# Fitting a minibinder to a DUF4351 protein

A phenylalanine juts from a helix of our target, a DUF4351 domain-containing protein from Nostocales, and two helices of the starting minibinder closed around it.

The target sequence: MSYITTGERIGYERGREEGKQEGEQILVLRQLQKRFGNLPESLRLRIQTLSLNQLEELGEALLDFTAIEDLFNWLDTNQAQ

The 66-residue starting binder: SRESLRAAAIYVTKKAERSGDIDDVENAIEFLEFIKNNTDDPDIIELIEQLEDALEELLARLKAAQ

The two are predicted to dock like this:
Amino acid sequence: MSYITTGERIGYERGREEGKQEGEQILVLRQLQKRFGNLPESLRLRIQTLSLNQLEELGEALLDFTAIEDLFNWLDTNQAQ
Amino acid sequence: SRESLRAAAIYVTKKAERSGDIDDVENAIEFLEFIKNNTDDPDIIELIEQLEDALEELLARLKAAQ
């Protein structure tokens, strides 16, 4: 059995975080597209630039969306951070 | 809110008009269609149709100038 170095551990942790962000992007985009249809490219790209924390917050908020205005309101409020 | 949709529609249209790029105009039209397909607000729909008419006229002029 080998001990992982600090550099290997940092690389492993970064890879896990990137996978979480990509996985959350996929889930959020699926949910939004189920509700609103295919998103135009510019809107899809806006969603993909969100941080993991923002994606997790959007994933929770979208459960309460009833109209496309809710998405645009959320983006306007939260991307200015 | 209605103001967020109006702002988004106007912003994307003005951005495409300033760029004068055919692809940007086509992408703006796609964005406007998305909003129109996802609202039942007649004021927003009327706005979208006016913006689309303007962008279609611009698109025709840009293509003719090639």

That phenylalanine was F72. On the target it formed a hydrophobic patch with F36, L39, P40, L43 and I68, bordered by the polar E69, N73 and D76. Every structure and outcome here came from computational prediction and assessment of the interface, and none was measured. Each trial changed the best binder so far, which I'll call the current lead.

## The two contact helices

Trial 1 changed R to T at position 2, S to A at 4, F to L at 31 and F to W at 34. R2 had grazed target E69, S4 had hydrogen-bonded to target N73, and both phenylalanines had lain on the patch. In silico, the set lowered predicted affinity. No reliable pose emerged, so I can't single out a cause.

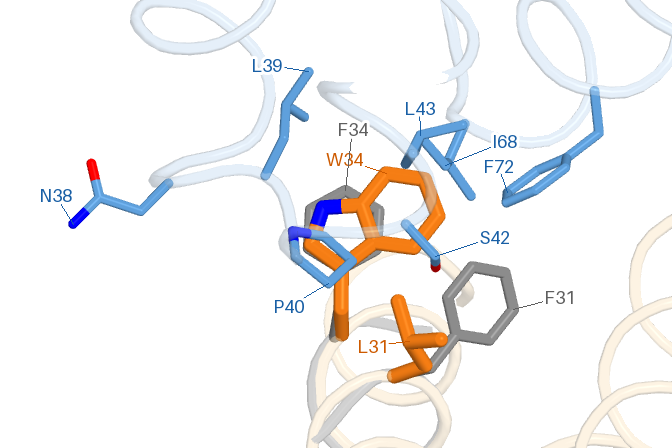
F to W at 34 and F to L at 31, with old side chains gray, new ones orange, and target residues including P40, L43 and F72 blue. Here and below, any dashes link polar atoms that lie close in one sampled model; the description keeps to bonds found in a majority of the models.

Trial 2 changed A to R at position 7, on the first helix, where alanine had made no steady contact. Predicted binding afterward: improved, and this became the current lead. R7 formed a salt bridge with target D76, presumably because a long, positive side chain could reach an acid that alanine could not.

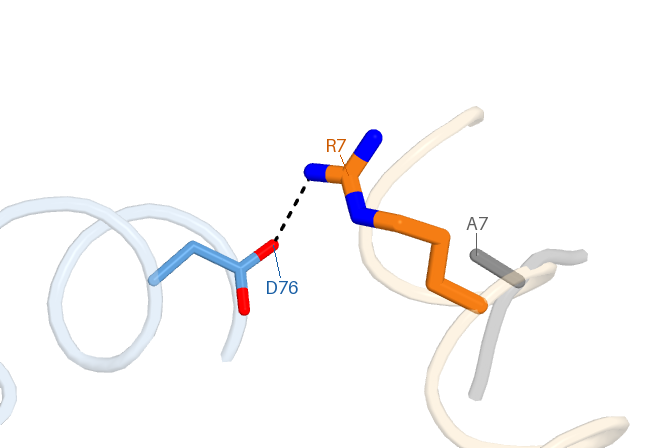
A to R at 7, with target D76.

Trial 3 changed R to Y at position 7, the partner of target D76, and E to I at 30, which had rested on target P40. In models of the complex, the variant bound far less favorably than the current lead. Its placement was uncertain, but tyrosine has no positive charge, so a lost salt bridge may have contributed.

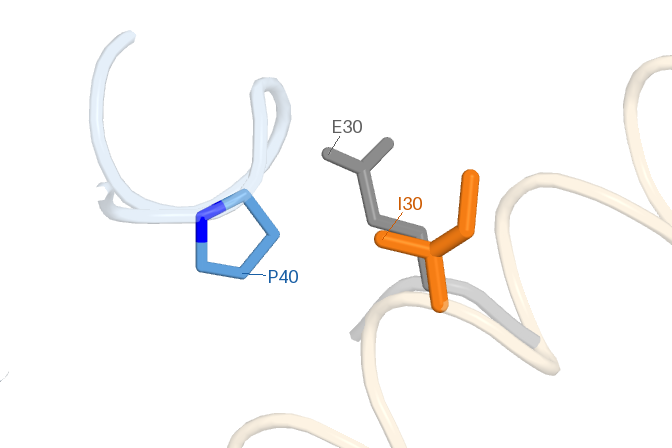
E to I at 30, with target P40.

## The end of the second helix

Trial 4 changed I to L at position 35 and N to S at 38. I35 had touched target F72, while binder N38 had hydrogen-bonded to the backbone of target F36 and packed against F36 and I68. The computed effect on engagement was a large reduction. No trustworthy pose resulted; serine may have been too short for that bond.

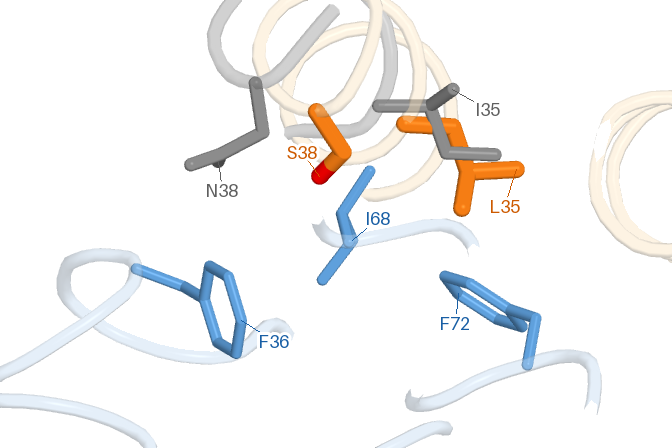
N to S at 38 and I to L at 35, with target F36, I68 and F72.

Trial 5 changed that same hydrogen-bonding residue alone, N to F at position 38. This appeared to impair predicted binding severely, leaving no settled pose. A phenyl ring is bulkier than an amide and cannot replace its hydrogen bond, which probably mattered even beside hydrophobic neighbors.

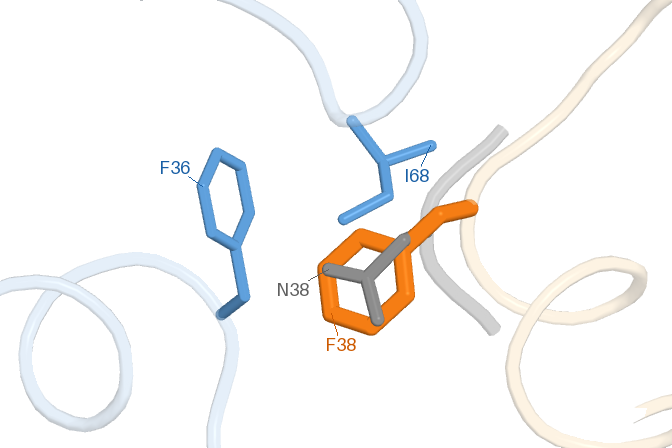
N to F at 38, with target F36 and I68.

## Around target F72 and P40

Trial 6 changed L to I at position 5, R to F at 7, A to M at 8 and T to I at 39. On the target, L5 had covered I68, E69 and F72, R7 had paired with D76, A8 had met F72, and T39 had brushed E69. In silico, expected affinity fell sharply. The complex was unresolved, though lost charge and crowding at F72 were both plausible causes.

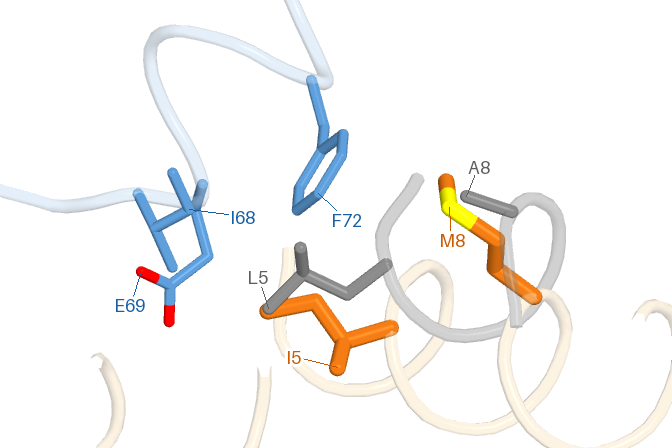
L to I at 5 and A to M at 8, with target I68, E69 and F72.

Trial 7 changed S to G at position 4 and S to T at 19. In the current lead, S4 touched target F72 and hydrogen-bonded to target D76, while S19 had no steady partner. Predicted binding afterward: greatly reduced. There was no dependable pose to explain why.

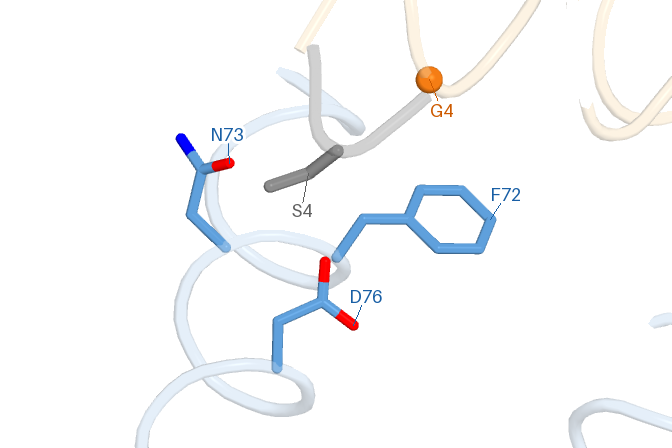
S to G at 4, with target F72, N73 and D76.

Trial 8 changed E to A at position 30, trimming a side chain that lay against target P40. The modelled variant bound about as favorably as the current lead, which stayed in place. A30 made no steady contact, suggesting that the glutamate's touch had been worth little.

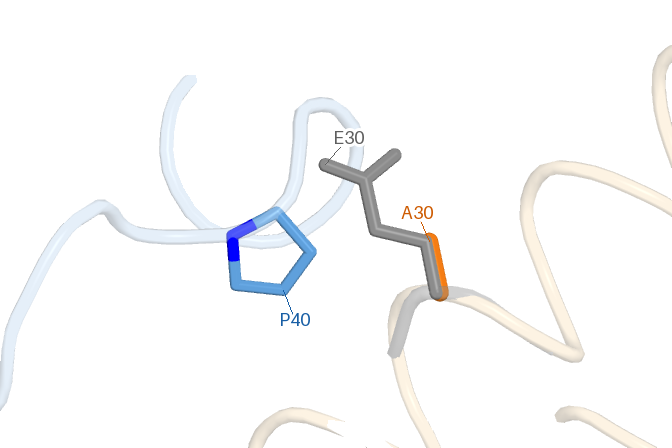
E to A at 30, with target P40.

## The hydrophobic patch and its rim

Trial 9 changed S to G at position 4, D to V at 23, F to W at 34 and E to Q at 52. S4 had met target F72 and D76, and F34 had sat among target F36, L39, P40, L43 and I68; the other two lacked steady contacts. The computed effect on engagement was a steep loss. Without a credible pose, the cause stayed open.

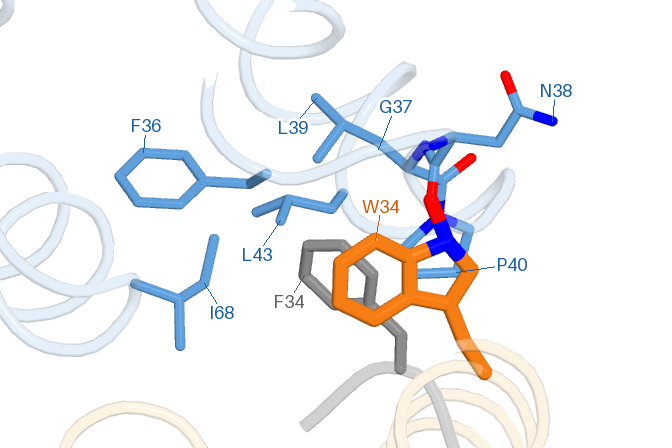
F to W at 34, with target residues including F36, P40 and I68.

Trial 10 changed only F to W at position 34, the ring in that same hydrophobic cluster. This appeared to improve predicted binding, and it was carried forward. W34 kept those contacts, reached target F72 and hydrogen-bonded to the backbone of target F36. Binder F31 and I35 picked up target L43 and I68, respectively, while binder E30 left P40.

Tryptophan offers a broader ring and an NH donor, which likely suited a greasy surface edged by exposed backbone. Notice that trials 1 and 9 had contained this very change: a losing group can conceal a useful member.

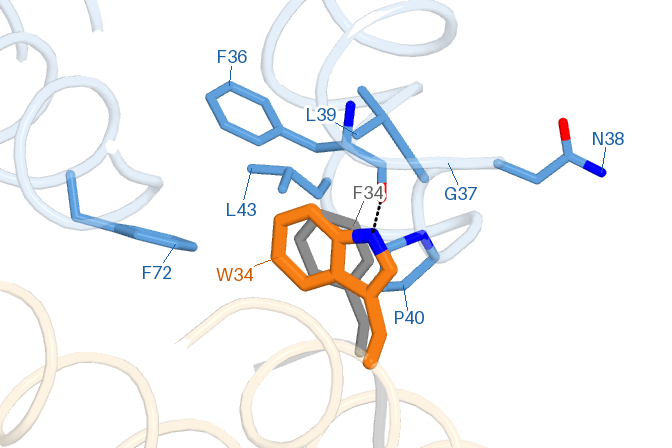
F to W at 34, with target residues including F36, L43 and F72.

Trial 11 changed S to G at position 4 and A to I at 9. S4 had by now packed against target F72 and N73 and hydrogen-bonded to N73 and D76; A9 had no steady contact. In silico, the pair raised predicted affinity, and both joined the current lead. G4 bonded to target N73 through its backbone, and I9 found no partner. Those contacts don't explain the gain, and the same glycine had appeared in two losing variants.

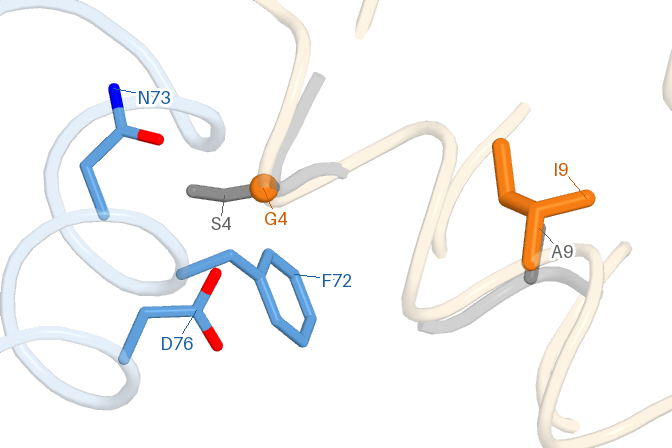
S to G at 4 and A to I at 9, with target F72, N73 and D76.

Trial 12 changed R to K at position 2, L to Y at 5, I to T at 35 and N to Q at 38. R2 and I35 had skimmed target E69 and I68, respectively; L5 had leaned on target E69 and F72, and binder N38 had held the target's F36 backbone. The modelled variant bound far less favorably than the current lead and had no clear placement. Tyrosine's bulk was one suspect among several.

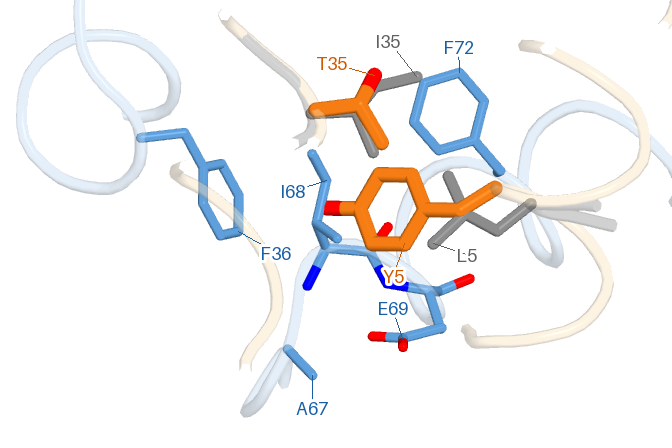
L to Y at 5 and I to T at 35, with target I68, E69 and F72.

Trial 13 changed S to F at position 1, whose backbone had bonded to target N73, and F to K at 31, which had covered target P40, L43 and F72. The predicted effect on engagement was a large drop. No convincing pose emerged, perhaps because lysine put a charge against hydrophobic surface.

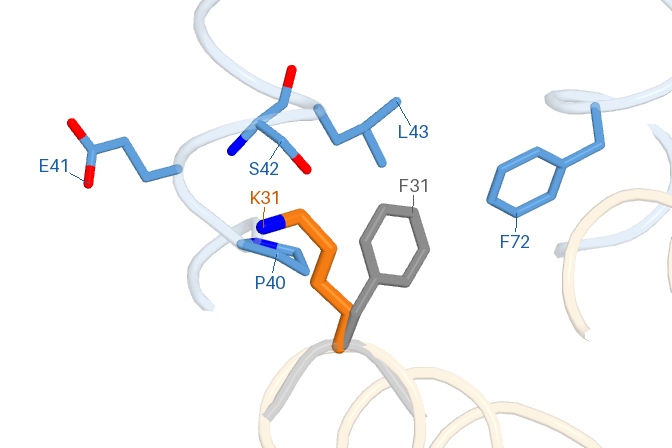
F to K at 31, with target P40, L43 and F72.

## The binder's amino terminus and the target's polar edge

Trial 14 changed R to V at position 2, where arginine had only grazed target E69. This appeared to leave predicted binding about the same, and it was not kept. V2 packed against E69, and binder D41 no longer sat close to that like charge, but neither shift brought an evident benefit.

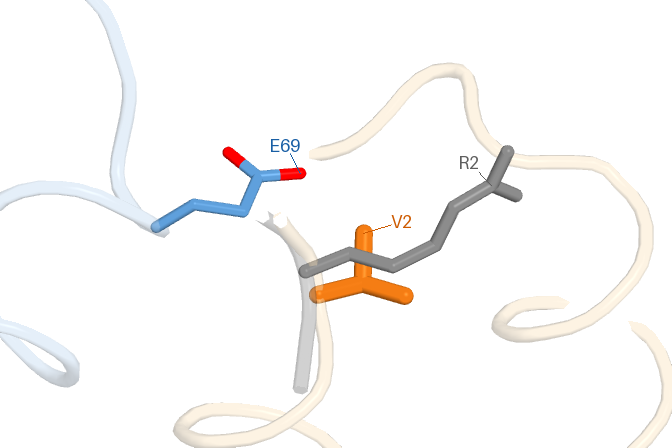
R to V at 2, with target E69.

Trial 15 changed S to D at position 1, D to K at 23, W to F at 34 and N to Q at 38. S1 had bonded to target N73, D23 had lacked a partner, and binder W34 and N38 had gripped the patch and the target's F36 backbone. In silico, expected affinity fell a long way.

D1 and Q38 preserved their predecessors' contacts, and K23 stayed unengaged. But F34 lacked tryptophan's backbone bonds and its packing against target F36, L43 and F72, while binder F31 lost target P40 and L43. That thinner core probably outweighed gains elsewhere, including a hydrogen bond from binder T39 to target E69.

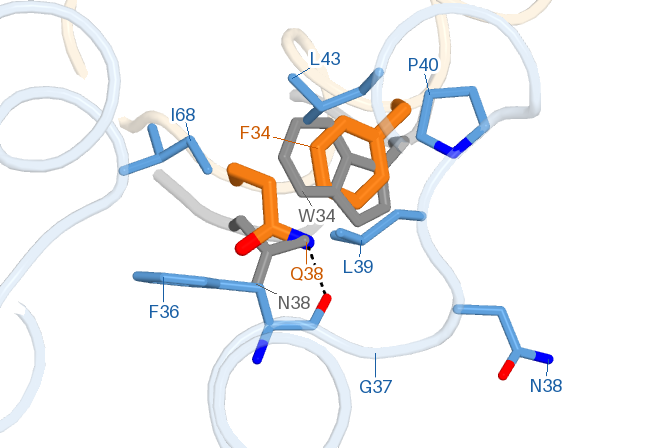
W to F at 34 and N to Q at 38, with target F36, P40, L43 and I68.

Trial 16 changed S to N at position 1, G to S at 4, L to M at 5 and A to V at 8. The first two had made backbone bonds to target N73, and the others had pressed against target F72. In silico, predicted affinity dropped steeply. The pose was unreliable; as in trial 6, a larger residue at 8 may have lacked room.

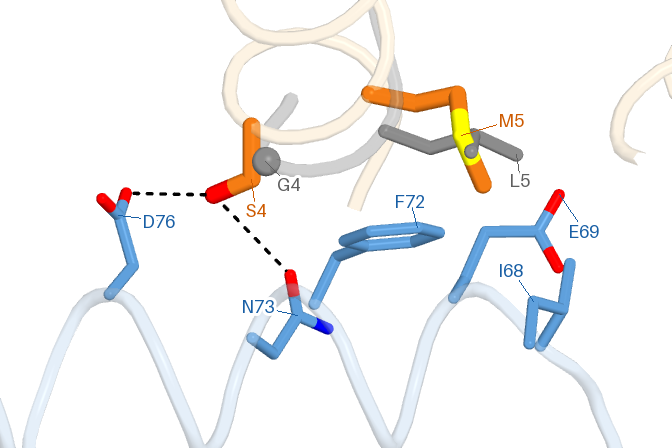
L to M at 5 and G to S at 4, with target E69, F72 and N73.

Trial 17 changed L to N at position 5, R to E at 7, F to Y at 31 and N to Q at 38. L5 and F31 had flanked target F72, R7 had paired with target D76, and binder N38 had bonded to target F36. Predicted binding afterward: much reduced. No firm pose formed, plausibly because an acid now faced D76 and the patch met more polar groups.

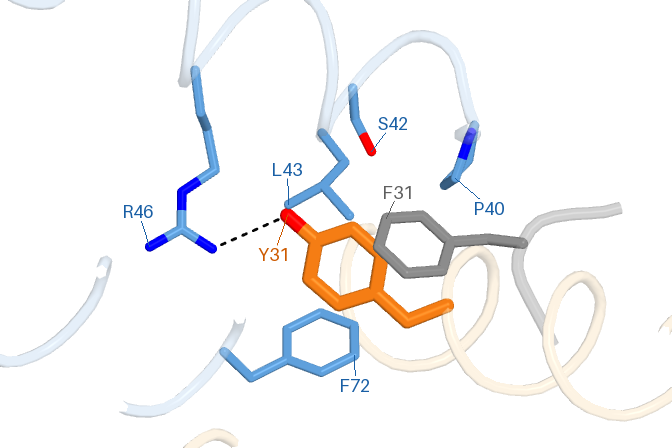
F to Y at 31, with target P40, L43, R46 and F72.

Trial 18 changed R to T at position 2, R to K at 7, G to R at 20 and A to Q at 65. R2 had brushed target E69 and R7 had bridged to target D76; the others had no steady contacts. The modelled variant bound more favorably than the current lead and replaced it. T2 packed against E69, K7 kept the salt bridge while also packing on D76, and binder T39 hydrogen-bonded to E69. R20 and Q65 stayed unengaged, so a snugger polar edge seemed likely, though no change was isolated.

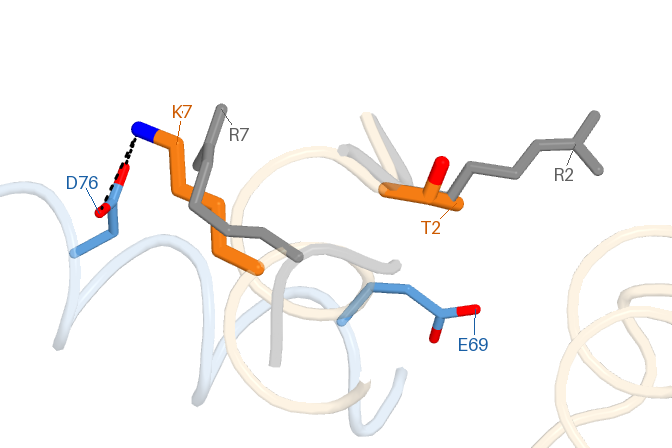
R to K at 7 and R to T at 2, with target E69 and D76.

Trial 19 changed T to R at position 2, K to A at 7, W to F at 34 and Q to A at 65. T2 had met target E69, K7 target D76 and W34 the whole patch, while Q65 had no partner. The computed effect on engagement was a large loss, with no secure pose. Removing both the salt bridge and the tryptophan was the probable reason.

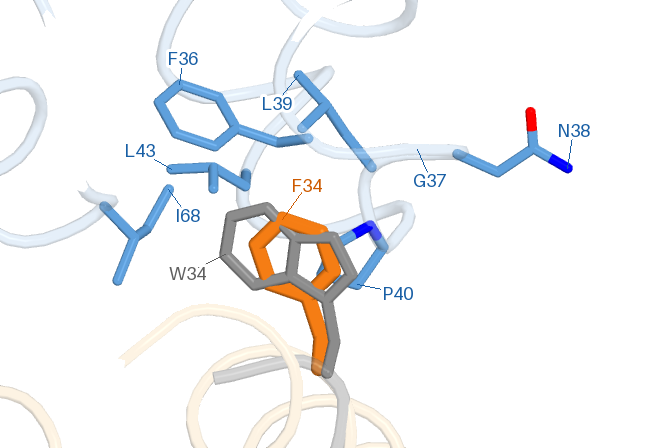
W to F at 34, with target F36, L39, P40, L43 and I68.

## The whole interface

The best design came from trial 18, and its predicted binding was far better than the start's. It carried T2, G4, K7, I9, R20, W34 and Q65 in place of the original residues.

Its sequence: STEGLRKAIIYVTKKAERSRDIDDVENAIEFLEWIKNNTDDPDIIELIEQLEDALEELLARLKAQQ

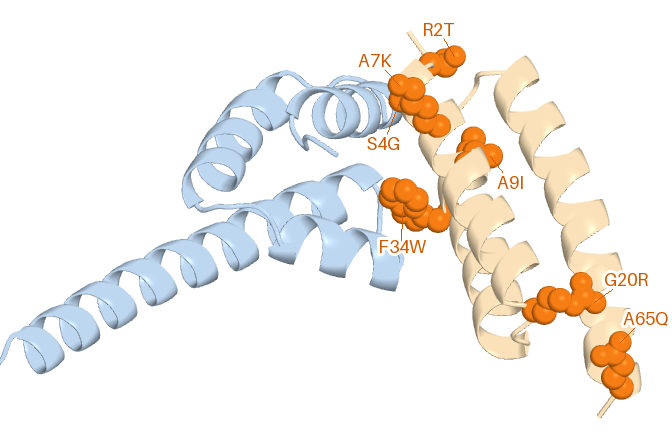
The final complex, with the target pale blue, the binder pale orange and side chains that differ from the start as orange spheres.

So what does this target want? The predictions favored tryptophan at binder position 34, spanning the hydrophobic patch and bonding to the backbone of target F36 and N38, and a positive side chain at 7, facing target D76. Single changes supported both.

Around them, the favored design enclosed target F72 with a leucine at 5, a small alanine at 8 and a phenylalanine at 31, although these were only varied in groups. It kept asparagine at 38 for the target's F36 backbone. Binder positions 1 and 4 offered backbone bonds to target N73, and threonines at 2 and 39 met target E69. Position 2 also tolerated valine, and 30 tolerated alanine.

The predictions argued against phenylalanine at 38 and, less directly, against added bulk at 8, polar or charged replacements at 5 and 31, and giving up either the charge at 7 or the tryptophan at 34.